# A minibinder against the arginine-rich face of uL29

A lone tyrosine sits at the edge of a helical surface crowded with arginines. This site belongs to the target, large ribosomal subunit protein uL29 from Chloroflexota.

Target sequence: MAEMDDLRGLSDPDLADELENSQRALMNLRFRSATMQLSDAHAIRKARRRIARIYTIMRERELALATQ

Starting binder, 93 residues: ETLEERAGENLTPSEQMALELMQEPALKEAKEQAIKAPGLTYEQLMVTVRPIVIKLLKEKGIDLDPDSDELWEIVFDVAEDIEEAKEKAAAAQ

Here is the predicted structure of the unmutated complex.
């Protein structure tokens, strides 16, 4: 099952919570990468990609409402 | 490094496809607009890039499920290449 399928199953409030949690996780990863030279580029890339998926769904839902 | 700078390396299949798509006028224009829009976030760039990638792949006879991980990998590689170019342009001044 694709990652998009899991995210599309979330309600609007749950998707907003997931966005906020993912943004916080990304910020923490970037801070640790800059200060500790951790080889966490995969985790940062994955977090950015999850955030981008969430935004895509939110934009789609916004456009669907505007069409009604 | 951009995908063009890395073209002589072992690129993944999605990176190879992204490199090809970046030669298309629609994505070259998206890249130029992203460079001119310093307030555009990576996530907002993604929303713009994804429909273009889907259309270009269909034009090449590649009809991937829009939600599939395969399509998203190509979309991500395109968007990340554009973001790299945006960052390099900002650093040049």
């Amino acid at each position: 099952m694709a990652e998009m399928d899991d995210l599309r199953g979330l309600s609007d409030p749950d998707l907003a919570d997931e966005l906020e949690n993912s943004q916080r996780a990304l910020m923490n990863l970037r801070f640790r990468s800059a200060t500790m030279q951790l080889s966490d580029a995969h985790a940062i890339r994955k977090a950015r990609r999850r955030i981008a998926r969430i935004y895509t769904i939110m934009r789609e839902r916004e456009l669907a409402l505007a069409t009604q | 490094e951009t995908l063009e700078e890395r073209a002589g390396e072992n690129l993944t299949p999605s990176e190879q496809m992204a490199l090809e798509l970046m030669q298309e006028p629609a994505l070259k224009e998206a890249k130029e607009q992203a460079i001119k829009a310093p307030g555009l976030t990576y996530e907002q760039l993604m929303v713009t890039v994804r429909p273009i990638v889907i259309k270009l792949l269909k034009e090449k006879g590649i009809d991937l499920d829009p939600d599939s991980d395969e399509l998203w990998e190509i979309v991500f590689d395109v968007a990340e290449d554009i973001e790299e170019a945006k960052e390099k342009a900002a650093a040049a001044q």

All structures and outcomes here are model predictions, and none has been tested at the bench. The binder meets the target through its helices 4 and 5 and the loop between them. Each mutant is built on the working design, the best so far, and compared with it.

## The arginine cluster

The first mutant is Y42Q, in binder helix 4, where the tyrosine rests against target R48. Predicted affinity falls relative to the working design. The mutant has no reliable placement on the target, perhaps because a polar amide replaces the nonpolar surface that supports the arginine's long side chain.

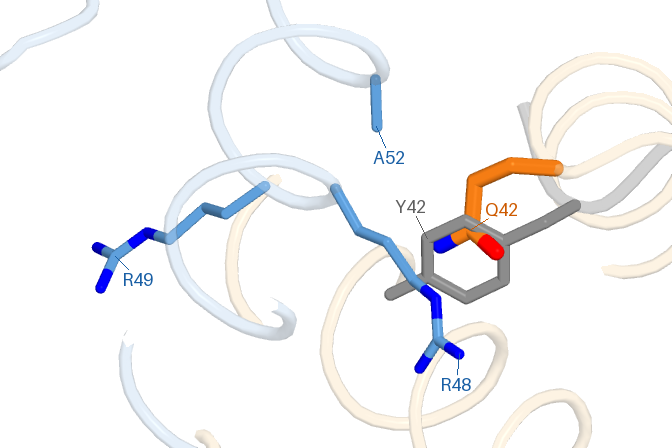
Y42Q with target R48, R49 and A52; close-ups show the old side chain in gray, the new one in orange and target residues in blue. Dashes in these pictures mark polar contacts in a single prediction; the discussion ignores those that don't recur across predictions.

E80Q changes a helix 5 glutamate that forms salt bridges with target R45 and R49. Modelled binding is lower, and again no dependable pose emerges. Glutamine has nearly the same shape, so the missing charge is the likely cause.

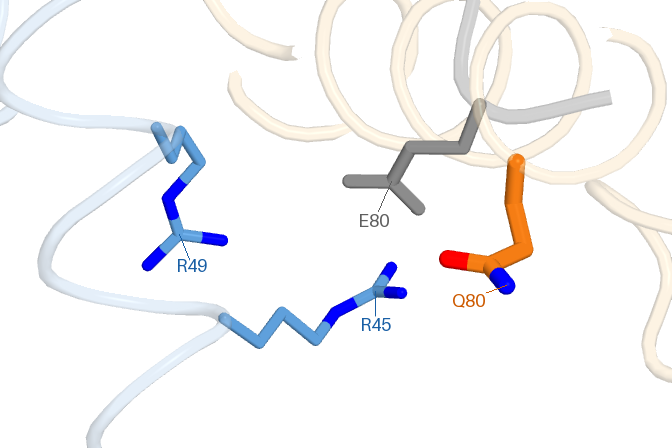
E80Q with target R45 and R49.

F76Q, also in helix 5, replaces a ring lying against target R49 and R53. According to the structural model, it increases binding, and the mutant becomes the working design. The glutamine packs against target R45 and hydrogen-bonds to that residue's backbone and to R49. An amide can both donate and accept hydrogen bonds, which probably suits this polar spot.

The pose also shifts. Binder E43 gains a salt bridge with target R48 and packing against R48 and A52. Binder D67 stops packing against target R8, W72 leaves target M4, and D77 loses its bridge to target R49.

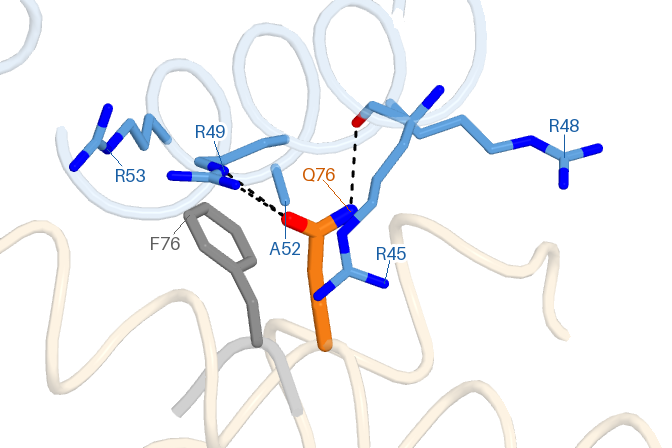
F76Q with target R45, R48, R49, A52 and R53.

D77Y alters a helix 5 aspartate still paired with target R45. The computed call is no real difference, so D77 stays. The tyrosine lies against R45, and this packing may compensate for the lost salt bridge.

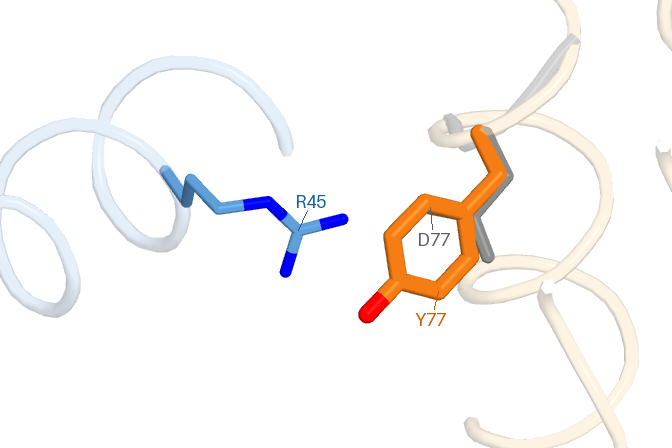
D77Y with target R45.

## Helix 4, the loop and the start of helix 5

T48D changes a threonine in binder helix 4 that has no lasting contact with the target. The takeaway is that predicted binding improves, and the working design now carries F76Q and T48D. The aspartate makes no stable contact either, and binder E43 stops packing against target A52, so contacts do not explain the gain. Longer-range attraction to the positive surface is one possibility.

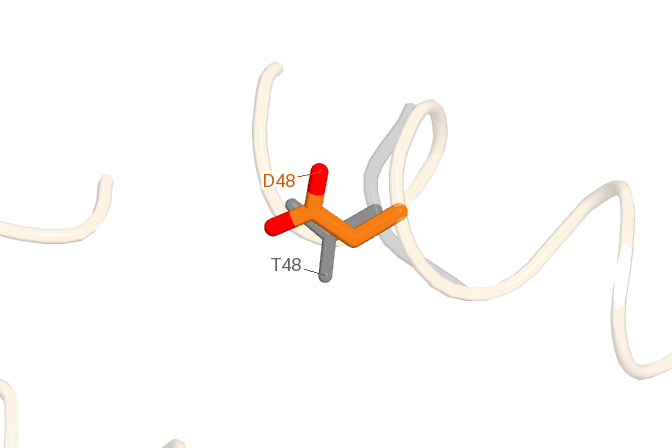
T48D, with no target residue near enough to draw.

R50E reverses the charge of a helix 4 arginine that sits near the like-charged target R8. Predicted affinity falls sharply. The glutamate only grazes target T56, while new contacts appear elsewhere, including a salt bridge from binder D69 to target R49. These changes do not account for the drop, which warns against assuming that extra negative charge always helps.

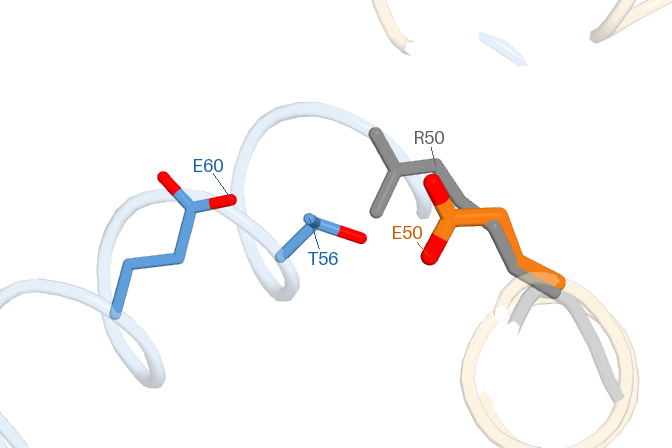
R50E with target T56 and E60.

E73Y replaces a helix 5 glutamate that bridges to target R45 and R49 and packs against R49. Modelled binding is much lower. The tyrosine keeps the packing but loses the salt bridges, suggesting that charge is what matters here.

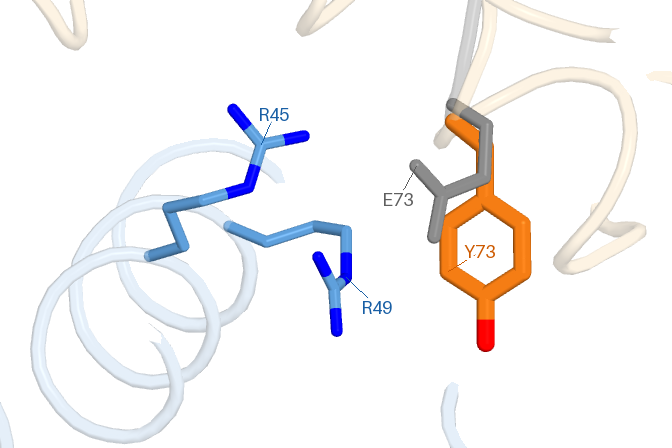
E73Y with target R45 and R49.

S68V changes a loop serine that just brushes target R53. In the model, it decreases binding. The valine has no persistent target contact, although binder W72 regains target M4. The contacts give no clear reason, but a branched, nonpolar residue may suit the loop's shape less well.

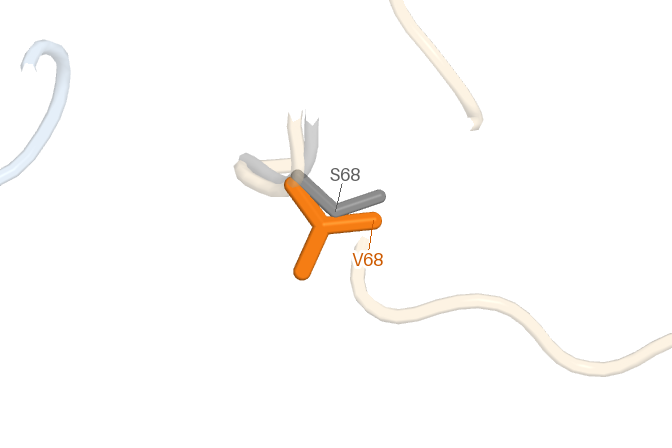
S68V, with no target residue near enough to draw.

## Around target R45, R48 and Y55

Y42L returns to the helix 4 tyrosine resting on target R48. The predicted verdict is about even, and Y42 is kept. Leucine packs against the same arginine, though binder E73 stops packing against target R49. Taken with Y42Q, this suggests that the position needs nonpolar surface but not necessarily a ring.

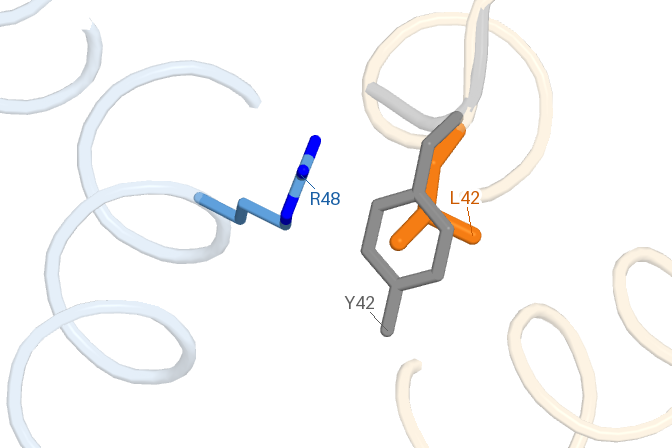
Y42L with target R48.

Q76R replaces the helix 5 glutamine hydrogen-bonded to target R49 and the backbone of R45. Here, predicted binding deteriorates severely. The model finds no convincing pose, plausibly because the new positive charge faces a cluster of target arginines.

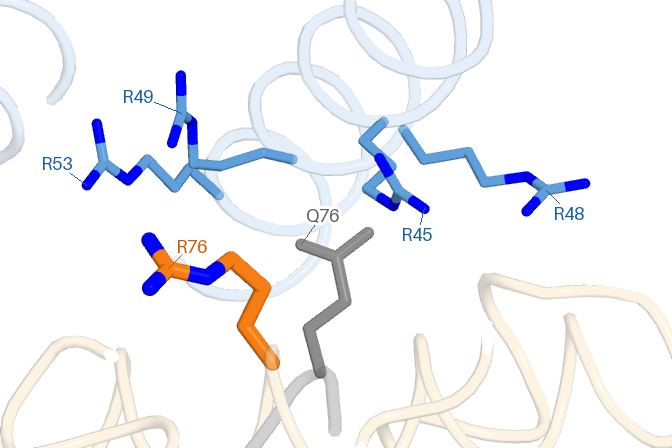
Q76R with target R45, R48, R49 and R53.

E43D shortens a helix 4 glutamate that lies against target R48, I51 and Y55 and forms a salt bridge with R48. Predicted affinity stays about level, so E43 remains. The aspartate retains only the Y55 contact. Elsewhere, binder R50 and W72 gain packing against target T56 and M4, respectively, while binder V47 and E73 lose some of theirs. Either the gains offset the losses or the R48 bridge contributes little.

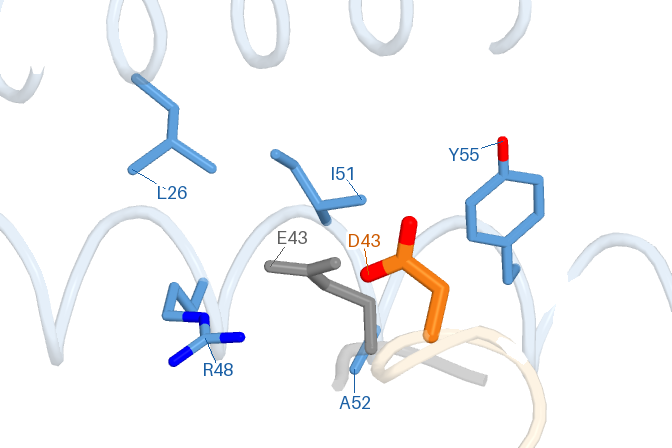
E43D with target L26, R48, I51, A52 and Y55.

V47L enlarges a helix 4 valine nestled against target A52 and Y55. Computed binding is lower. Leucine touches the same residues, so the contacts leave the result unexplained, though the space may fit the smaller side chain better.

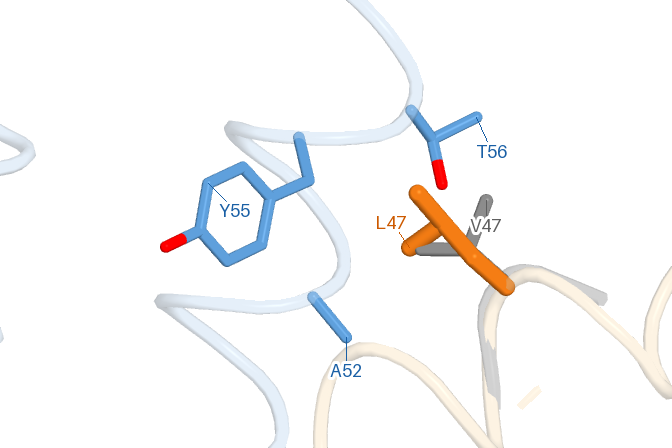
V47L with target A52, Y55 and T56.

## From target R49 to the N-terminal helix

Q76Y puts a ring in place of the glutamine that hydrogen-bonds to target R45 and R49. According to the model, it greatly decreases binding. Tyrosine keeps the bond to the R45 backbone and packs against both arginines, but the hydrogen bond to R49 disappears. So do the salt bridges from binder E43 to target R48 and binder D77 to target R45, although binder E80 gains one with R48. The ring may be too bulky to reproduce glutamine's bonding geometry.

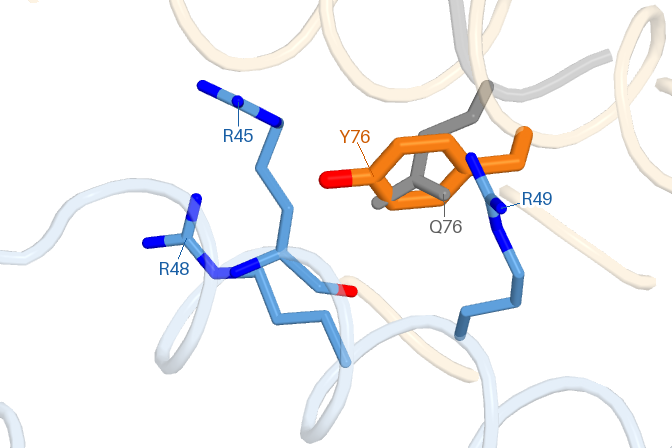
Q76Y with target R45, R48 and R49.

Q76L swaps the same hydrogen-bonding glutamine for a nonpolar residue of similar size. The computed call is far worse. Leucine packs against target R45 and R49 without hydrogen-bonding to either, and binder E43 loses its hold on target R48. Phenylalanine, tyrosine and leucine all pack here yet trail glutamine, which points to the amide's hydrogen bonds as its advantage.

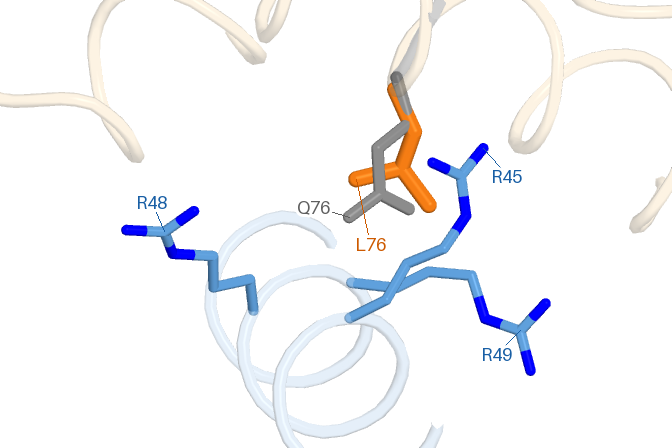
Q76L with target R45, R48 and R49.

M46L changes a helix 4 methionine that lies against target R48 and A52. The takeaway is that predicted binding weakens. Leucine keeps A52 but no longer reaches R48, and binder W72 loses target T56, while helix 5 adds contacts with target R45 and R49. Methionine's longer, flexible chain probably spans this surface better.

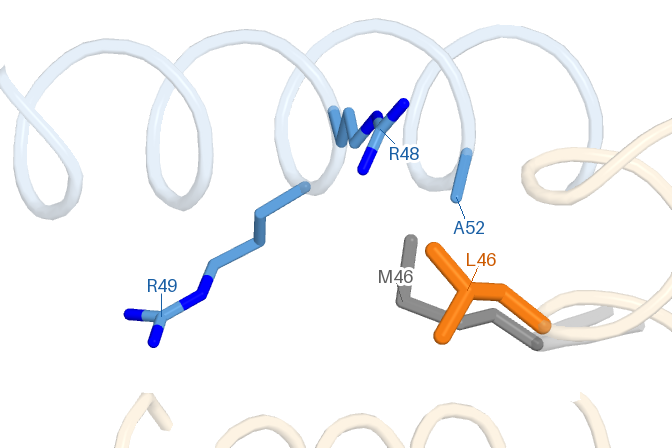
M46L with target R48, R49 and A52.

D67S alters a loop aspartate that packs against target M4 and forms a salt bridge with R8, close to the like-charged target D5. Predicted affinity falls steeply. No reliable pose is found, suggesting that the R8 bridge anchors the loop and outweighs any repulsion from D5.

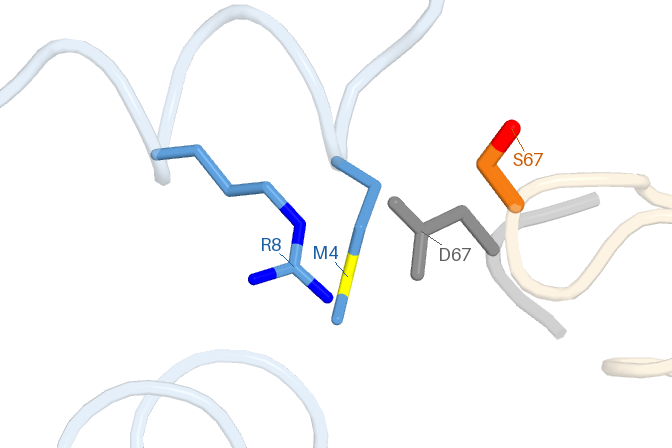
D67S, laid onto the working design's pose, with target M4 and R8.

## What this target wants

The best design carries F76Q and T48D. It is predicted to bind far better than the starting binder, and its interface is modelled with confidence.

Final sequence: ETLEERAGENLTPSEQMALELMQEPALKEAKEQAIKAPGLTYEQLMVDVRPIVIKLLKEKGIDLDPDSDELWEIVQDVAEDIEEAKEKAAAAQ

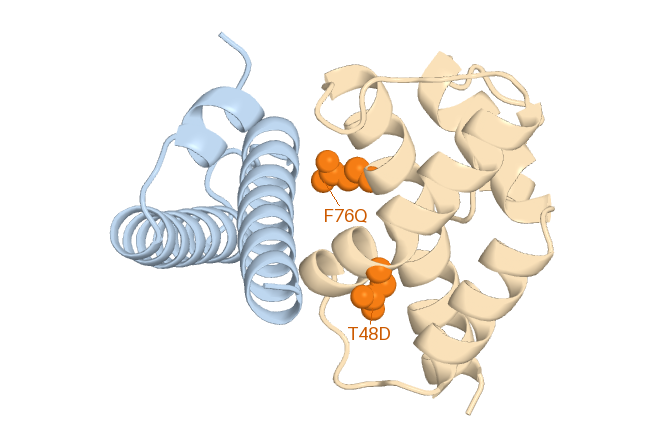
The final complex, with the target in pale blue, the binder in pale orange and the side chains that differ from the start as orange spheres.

The predictions favor acidic side chains placed against particular target arginines: binder E73 at R45 and R49, E80 at R45, and D67 at R8. Among them, binder position 76 does best with glutamine, a neutral residue that hydrogen-bonds to target R49 and the R45 backbone. Binder W72 lies across target R49, A52, R53 and T56, and binder D69 pairs with R53, but neither was varied.

On helix 4, the predictions favor nonpolar packing against target R48, A52 and Y55, with tyrosine or leucine at binder position 42, methionine at 46 and valine at 47. Aspartate is preferred to threonine at binder position 48, despite making no stable contact. Binder positions 43 and 77 tolerate the mutations tried.

The predictions argue against removing the charge at binder positions 67, 73 or 80, and against aromatic, nonpolar or positive side chains at 76. They also disfavor glutamine at 42, leucine at 46 or 47, valine at 68, and reversing the charge of binder R50, even on so positive a target.